# Designing a minibinder for a DUF3293 domain-containing protein

The surface covered by the binder takes in the first strand of the target chain, several other strands, the surrounding loops and parts of helices. It mixes nonpolar and aromatic side chains with polar and charged ones. The target is a DUF3293 domain-containing protein from an unclassified Thioalkalivibrio, and the sequence shown may be one domain of it.

Target sequence: MLLRIGQRDPRLEAAVQAQGVKQASLLTAWNPRSDPLPEPENRARQARLERELAQAGWRCWPTVHRDPAGRWADEPGCCVLGMGAAELDTWMVGFDQNAAVVIEPPGTPRLVWHPALRSAG

Starting binder, 64 residues: IRVYPVDADDDVTIELPGVTVPLDPDDEGPRVVPLDDDGPAVLVYPRRDGRVYYAVVEIEVRPR

In silico complex, binder last:
């Protein structure tokens, strides 16, 4: 299923709702703060994210984060079922990610900035 | 999701495949710039820390 900011996907919304949750967050551990790392280091970071999410009791679907502009290779990530924006802030800080995505059906997916990158108002 | 900081010291533009995105350092809000008619969009955000940020957001979700 394909997620794009500002576009609804009824199949993705239904799949999330079928899990008995009202929201999900999409996050990667790849390339912290958008700084490229060697692939083995990125793989270790993603494995740590997935382990910590599981240890905290979160269920996840695998994702692939794509750059259609072609500047970056595909990045593996997680769709974290049930996670809302408040919890997502903690995970973005913990893995140094500039932004992530939240799905709150019904509605369009939205970008969530790392707290340090939000404007004061 | 990856967010790209851009140092826009001269002609305030981002060059992407097939599109040139103008950047206005005085713009207060995000702009959505489509890369093509049915494709992903680039979200362009005003400067913070002397940088302009943009995000390319297309994610394949693989439910299990």
């Amino acid at each position: 299923m394909l997620l794009r900011i500002g576009q609804r996907d009824p199949r993705l919304e239904a799949a999330v709702q079928a899990q008995g949750v009202k929201q999900a967050s999409l996050l990667t551990a790849w390339n912290p703060r958008s700084d490229p790392l060697p692939e083995p280091e990125n793989r270790a970071r993603q494995a740590r994210l997935e382990r910590e999410l599981a240890q905290a009791g979160w269920r996840c679907w695998p994702t692939v984060h794509r750059d259609p502009a072609g500047r970056w290779a595909d990045e593996p990530g997680c769709c974290v079922l049930g996670m809302g924006a408040a919890e997502l802030d903690t995970w973005m800080v913990g893995f140094d990610q500039n932004a992530a995505v939240v799905i709150e059906p019904p509605g369009t997916p939205r970008l969530v900035w790392h707290p340090a990158l939000r404007s004061a108002g | 999701i990856r967010v790209y900081p851009v140092d826009a010291d001269d002609d305030v533009t981002i060059e992407l495949p097939g599109v040139t995105v103008p950047l206005d350092p005085d713009d207060e809000g995000p702009r959505v710039v489509p890369l093509d008619d049915d494709g992903p969009a680039v979200l362009v955000y005003p400067r913070r820390d002397g940088r302009v940020y943009y995000a390319v957001v297309e994610i394949e979700v693989r439910p299990r």

Every structure and outcome here is a computed prediction, and none rests on a binding measurement. Each candidate is made by editing the parent, the best binder so far, and is compared with it. The starting binder, which has no reliably predicted position on the target, is the first parent.

## 1. Binder positions 2 and 40

With glutamate in place of Arg2, in a loop, and arginine in place of Pro40, in a strand, the candidate is predicted to bind worse. One edit reverses a charge and the other adds one. Neither binder docks reliably, so contacts cannot explain the decline, and both edits are dropped.

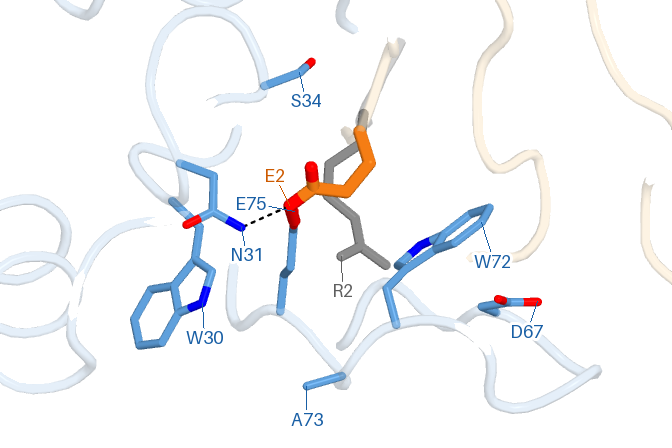
Glutamate in place of binder Arg2, with the old side chain gray, the new one orange and target residues, including Ser34, Trp72 and Glu75, blue. The close-ups each come from a single predicted structure, whose polar contacts are dashed; the description keeps to bonds found in a majority of the models.

## 2. Binder positions 4 and 53

Phenylalanine in place of Tyr4 and tryptophan in place of Tyr53 leave predicted binding about the same. Both strand positions stay aromatic while losing a hydroxyl. The binder's placement remains uncertain, and the parent stays.

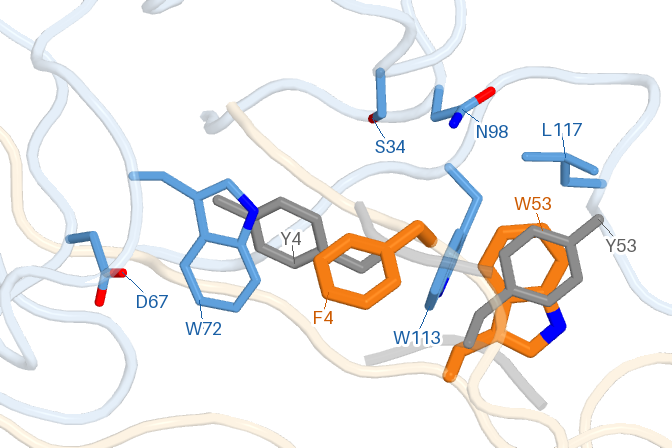
Phenylalanine in place of binder Tyr4 and tryptophan in place of Tyr53, with target Ser34, Trp72, Trp113 and Leu117.

## 3. Binder positions 45 and 64

This candidate has valine in place of Tyr45, in a strand, and leucine in place of Arg64, at the chain's end. It is predicted to bind much as the parent does. The two aliphatic side chains bring no settled interface and are not kept.

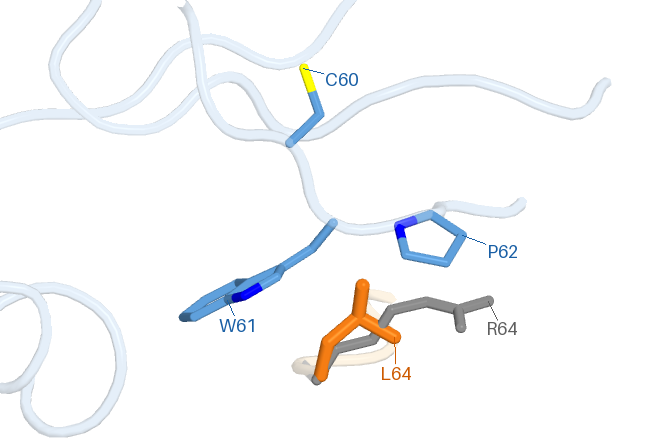
Leucine in place of binder Arg64, with target Cys60, Trp61 and Pro62.

## 4. Binder positions 59 and 61

Given tryptophan in place of Ile59 and tyrosine in place of Val61, the binder is predicted to bind worse. Both edits put large rings on the same face of its last strand. Crowding is conceivable, but there is no dependable model of the complex to show it. The pair is discarded.

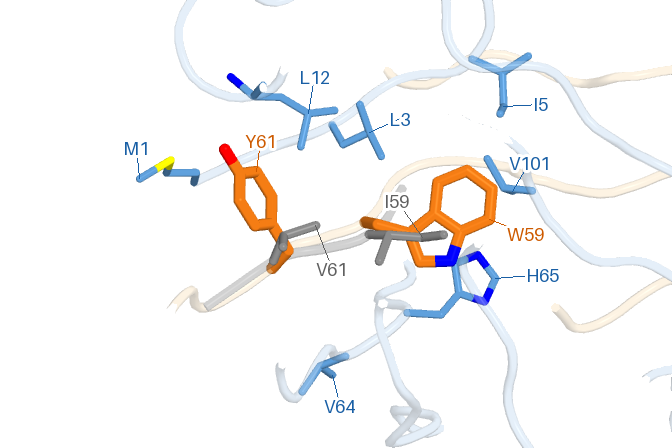
Tryptophan in place of binder Ile59 and tyrosine in place of Val61, with target Met1, Leu3, Leu12 and His65.

## 5. Binder positions 40 and 59

Alanine in place of Pro40, together with methionine in place of Ile59, makes little difference to predicted binding. Alanine restores a backbone amide hydrogen to one strand, and methionine makes a greasy side chain more flexible on another. Docking stays unresolved, and neither edit is retained.

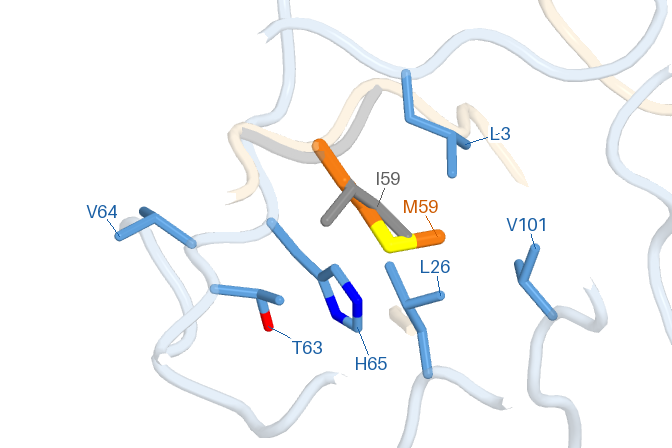
Methionine in place of binder Ile59, with target Leu3, Leu26, His65 and Val101.

## 6. Binder positions 1 and 4

With methionine in place of Ile1 and arginine in place of Tyr4, predicted binding is essentially unchanged. The opening loop stays nonpolar at its tip, while the first strand trades a ring for a positive charge. No contacts can be assigned with confidence, and the parent stands.

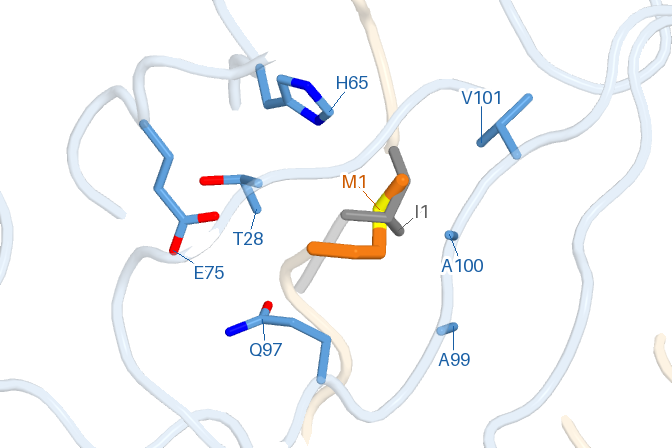
Methionine in place of binder Ile1, with target Glu75, Ala99, Ala100 and Val101.

## 7. Binder position 48

A candidate with aspartate in place of Arg48 is predicted to bind about as well as the parent. Reversing the charge at this strand position leaves the binder without a clear site, and the edit is set aside.

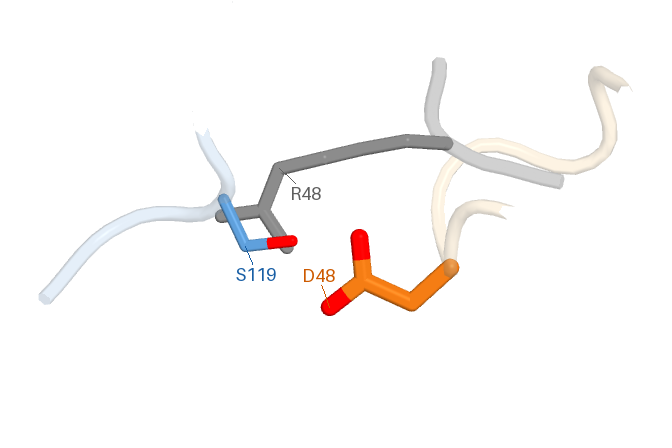
Aspartate in place of binder Arg48, with target Ser119 and the old binder laid onto the new pose.

## 8. Binder positions 2 and 48

Valine in place of Arg2 and alanine in place of Arg48 produce no clear change in predicted binding. Small nonpolar groups replace two long, positive side chains, but the model still cannot place the binder. Both arginines stay.

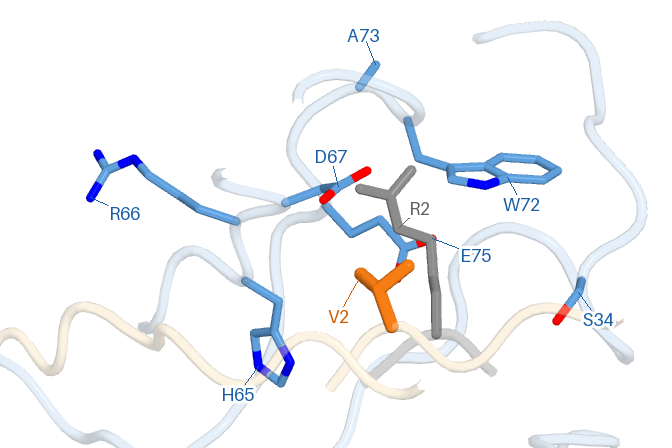
Valine in place of binder Arg2, with target Ser34, Asp67, Trp72 and Glu75.

## 9. Binder positions 3 and 43

With alanine in place of Val3 and phenylalanine in place of Leu43, the candidate is predicted to bind on a par with the parent. Nonpolar bulk shrinks in the opening loop and grows on a strand. Without a defined interface, this says little about either position, and the edits are dropped.

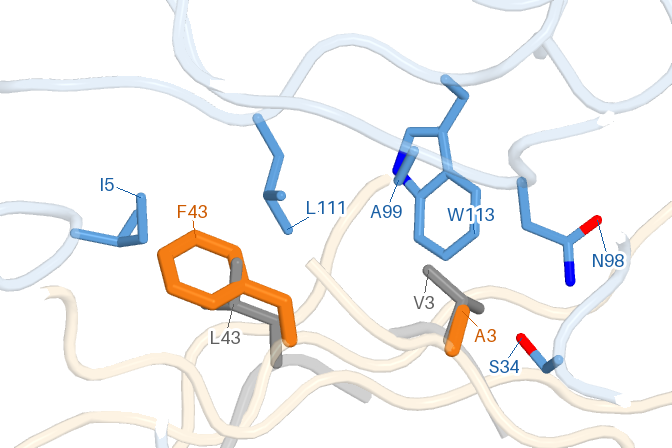
Alanine in place of binder Val3 and phenylalanine in place of Leu43, with target Ile5, Asn98, Leu111 and Trp113.

## 10. Binder positions 57 and 62

Alanine in place of Val57 and threonine in place of Arg62, both in loops, leave predicted binding about level. Some contacts can now be described: Ala57 grazes target Leu3, Arg4 and Ile5, and Thr62 forms a backbone hydrogen bond with the backbone of target Pro62. They bring no advantage, so the starting binder remains the parent.

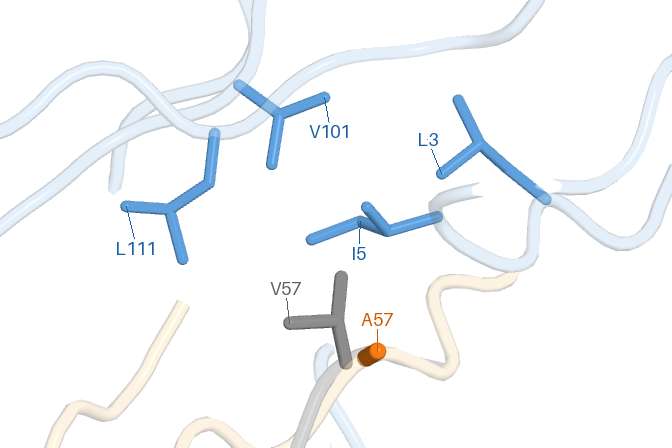
Alanine in place of binder Val57, with target Leu3, Ile5, Val101 and Leu111.

## 11. Binder positions 46 and 60

With leucine in place of Pro46 and valine in place of Glu60, both in strands, the candidate is predicted to bind far better. Where the parent has no reliable placement, Leu46 now rests against target Trp113, and Val60 pairs its backbone with that of target Val64.

Leucine offers a nonpolar surface to the tryptophan ring, and both new residues suit a strand better than those they replace. The pair may therefore help through backbone shape as well as packing, though this comparison cannot divide the credit. Both edits pass into the new parent.

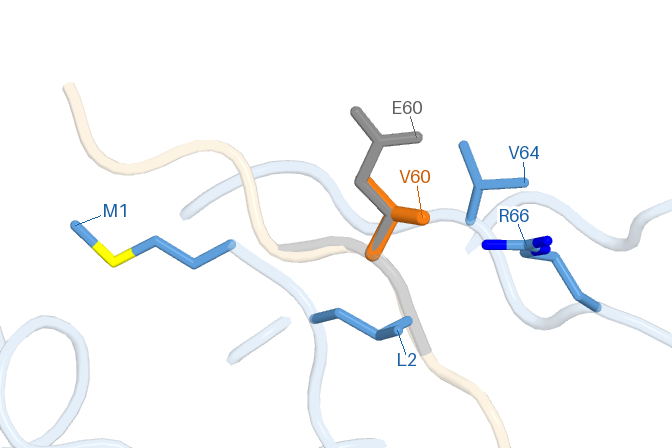
Valine in place of binder Glu60, with target Met1, Leu2, Val64 and Arg66.

## 12. Binder position 49

The binder is predicted to bind better with asparagine in place of Asp49. In this loop the aspartate has no consistent target contact, and the asparagine only brushes target Ala120 and Gly121. Elsewhere, binder Arg2 gains packing on target Ser34, and binder Leu35 on target Pro68 and Ala69. Binder Ile1 leaves target Val101, binder Arg2 loses its salt bridge to target Glu75, and binder Tyr4 loses its hydrogen bond to target Asp67.

A neutral amide may sit more easily by the target chain's acidic terminus, but such light contact does not establish a cause. Asn49 is carried forward.

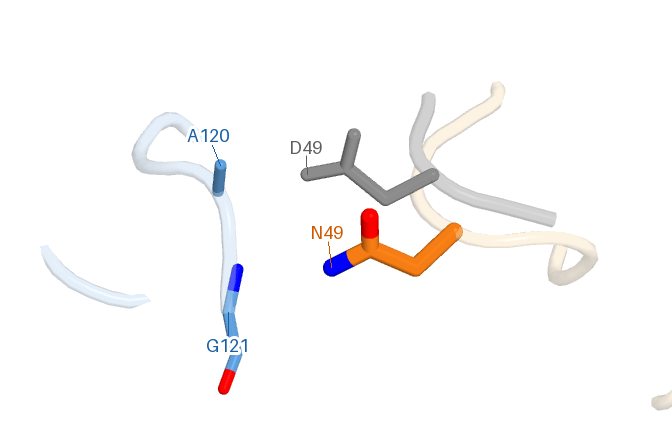
Asparagine in place of binder Asp49, with target Ala120 and Gly121 and the old binder laid onto the new pose.

## 13. Binder position 60

Glutamate in place of Val60 restores the starting residue, and the candidate is predicted to bind worse. The backbone bond to target Val64 survives, and the glutamate adds packing and a salt bridge with target Arg66. Other binder residues shift: Pro40, Ile59 and Val61 gain packing on target Arg4, Leu3 and Trp61, respectively, while Leu35 leaves target Pro68 and Ala69, and Arg48 leaves target Ser119.

Valine's preference for a strand plausibly outweighs the extra charge pair. This single edit shows that Val60 contributes in its own right, and the parent keeps it.

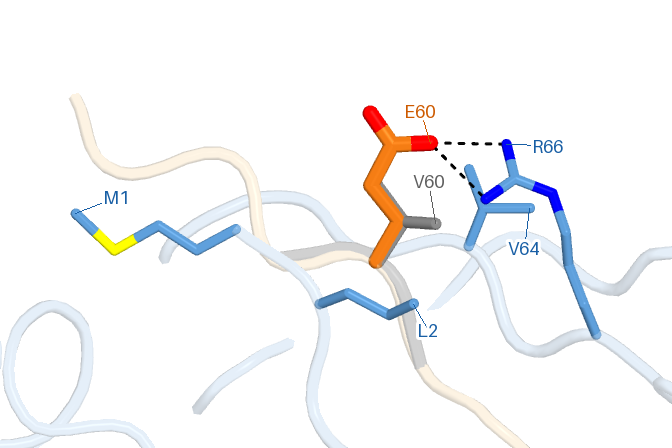
Glutamate in place of binder Val60, with target Met1, Leu2, Val64 and Arg66.

## 14. Binder positions 39 and 45

Carrying tyrosine in place of Gly39 and tryptophan in place of Tyr45, on the same strand, the candidate is predicted to bind better. Gly39 has no lasting contact, whereas Tyr39 hydrogen-bonds to target Arg4 and lies against target Pro68. Position 45 only skims target Trp113 with either ring. Binder Pro30 also gains packing on target Ile5, and binder Val60 on target Arg66, while binder Arg48 leaves target Ser119.

Tyrosine suits this spot, offering a ring for the proline and a hydroxyl for a polar partner. However, neither edit is tested alone, so the gain belongs to the pair. Both join the parent.

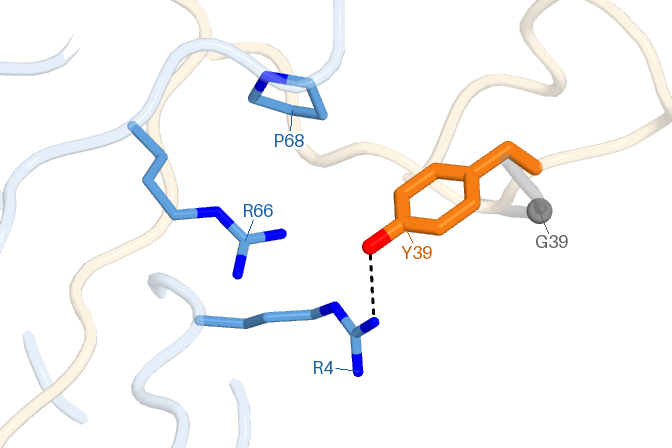
Tyrosine in place of binder Gly39, with target Arg4, Arg66 and Pro68.

## 15. Binder position 4

Tryptophan in place of Tyr4 leaves predicted binding roughly where it is. From the binder's first strand, tyrosine lies against target Arg71 and Trp72, while tryptophan keeps only Arg71. The position seems tolerant, as the earlier candidates with phenylalanine or arginine here also hint, although those have no settled interface. Tyr4 stays.

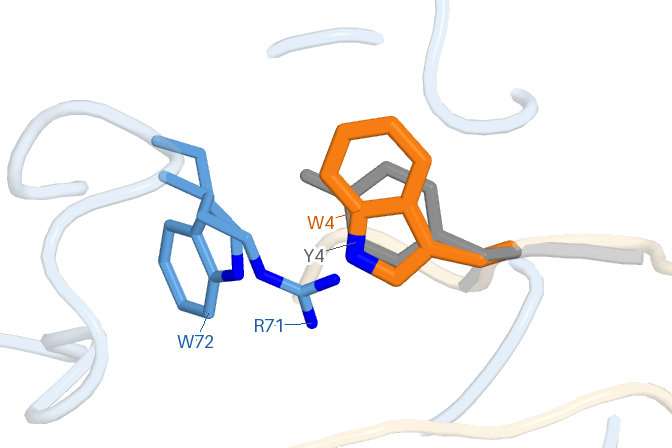
Tryptophan in place of binder Tyr4, with target Arg71 and Trp72.

## 16. Binder positions 53 and 59

With methionine in place of Tyr53 and phenylalanine in place of Ile59, both in strands, the candidate is predicted to bind far worse. Met53 keeps tyrosine's contact with target Leu117 and adds Trp113. Phe59 retains the backbone bond to target Leu3 and the packing on Leu3, Leu26, His65 and Val101, but exchanges Thr63 for Ile5.

Further away, binder Tyr4 loses target Arg71 and Trp72, and binder Arg2 loses target Ser34. Binder Ile1 gains a backbone hydrogen bond to that serine, and binder Pro63 reaches target Ala15.

A rigid ring may fit poorly in the pocket around position 59. That would agree with the decline in the candidate carrying tryptophan there and the level result with methionine, but each comes with a second edit, so the cause stays open. Both edits are discarded.

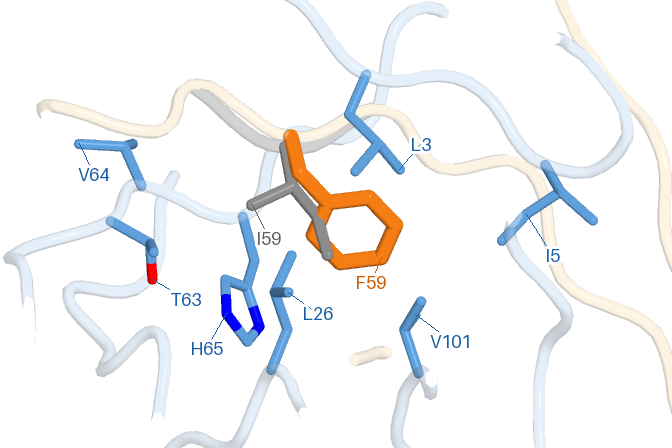
Phenylalanine in place of binder Ile59, with target Leu3, Ile5, Leu26, Thr63, His65 and Val101.

## 17. Binder position 17

A candidate with tyrosine in place of Pro17 is predicted to bind far worse. The loop proline rests on target Ala69. Tyrosine keeps that contact, packs against target Pro68 and hydrogen-bonds to its backbone. Binder Tyr53 and Val57 gain target Trp113 and Ile5, respectively, while binder Arg2, Pro30 and Leu35 lose target Ser34, Ile5 and Pro68.

The local contacts do not explain so large a drop. Proline may hold the loop in shape, or the larger ring may displace Leu35. The parent keeps Pro17.

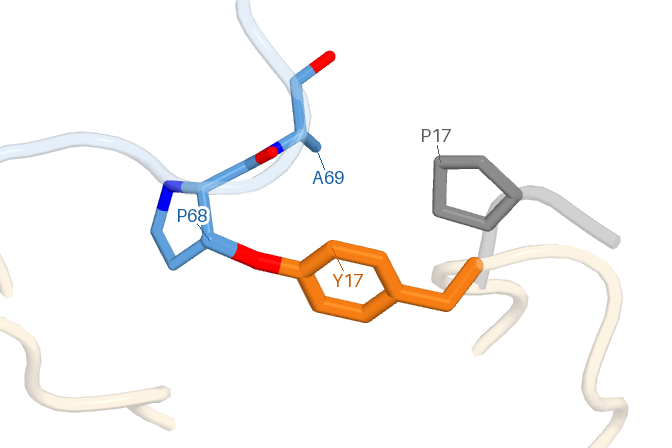
Tyrosine in place of binder Pro17, with target Pro68 and Ala69.

## 18. Binder position 3

With serine in place of Val3, the binder is predicted to bind far worse. The valine, in the opening loop, makes a backbone hydrogen bond to target Ser34 and packs against target Asn98 and Trp113. Serine keeps the backbone bond and the Trp113 contact and adds hydrogen bonds to Ser34 and Asn98, but no longer packs on Asn98.

Binder Arg2 moves from target Ser34 to a salt bridge with target Glu75. Binder Tyr53 gains target Trp113, while binder Ala41 and Val57 lose target Pro68 and Trp72, respectively.

The new hydrogen bonds probably cannot replace valine's nonpolar bulk. The level result with alanine here comes from a binder with no settled interface to lose. Val3 stays.

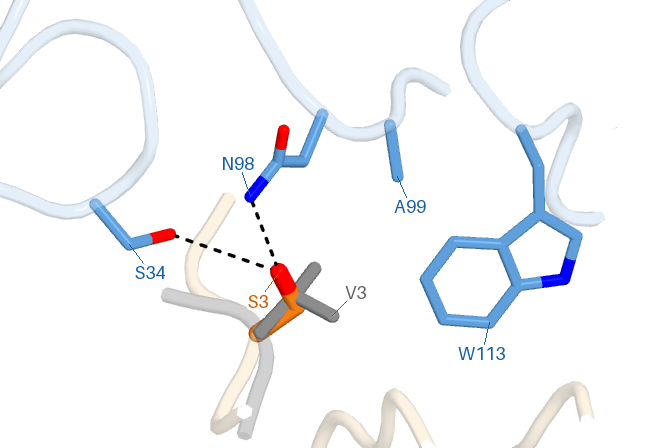
Serine in place of binder Val3, with target Ser34, Asn98, Ala99 and Trp113.

## The best design

Candidate 14 is the best overall, carrying Tyr39, Trp45, Leu46, Asn49 and Val60. It is predicted to bind far better than the starting binder, and its interface is modelled with confidence.

Its sequence: IRVYPVDADDDVTIELPGVTVPLDPDDEGPRVVPLDDDYPAVLVWLRRNGRVYYAVVEIVVRPR

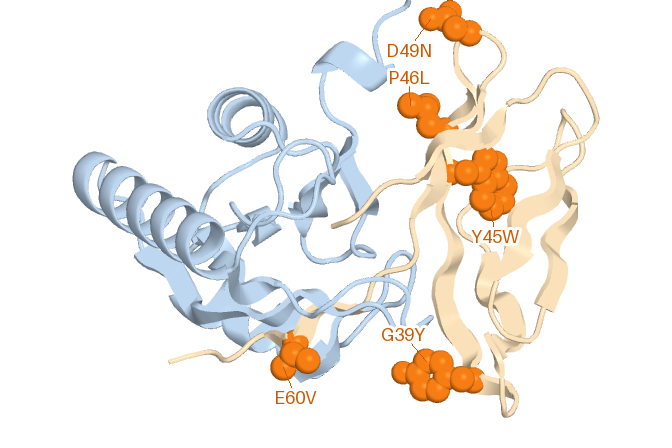
The whole final complex, with the target pale blue, the binder pale orange and the side chains that differ from the start as orange spheres.

## What this target wants from a binder

The predictions favor a binder strand that pairs with the target backbone on both sides. Binder Glu58, Val60 and Arg62 bond to target Arg66, Val64 and Pro62, while binder Ile59 and Val61 bond to target Leu3 and Met1. Branched nonpolar side chains suit positions 59 to 61: Ile59 sits among target Leu3, Leu26, Thr63, His65 and Val101, and Val61 meets target Leu12, Thr63 and Cys79. Binder Glu58 supplies an acid for target Arg4 and Arg66.

Around that strand, the models favor nonpolar cover for target Trp113 and Leu117, provided by binder Val3, Leu46 and Tyr53. The target loop at Pro68 and Ala69 takes binder Pro17, Leu35 and Tyr39, whose side chain also offers a hydroxyl toward target Arg4. At binder position 49, neutral asparagine is preferred to aspartate, while position 4 accepts tyrosine or tryptophan.

The predictions argue against serine at binder position 3, tyrosine at 17 and glutamate at 60, and less certainly against large rings at 59. Each of the first three adds a hydrogen bond or salt bridge yet lowers predicted binding, so a new polar contact appears to be a poor trade here for close packing or a well-shaped backbone.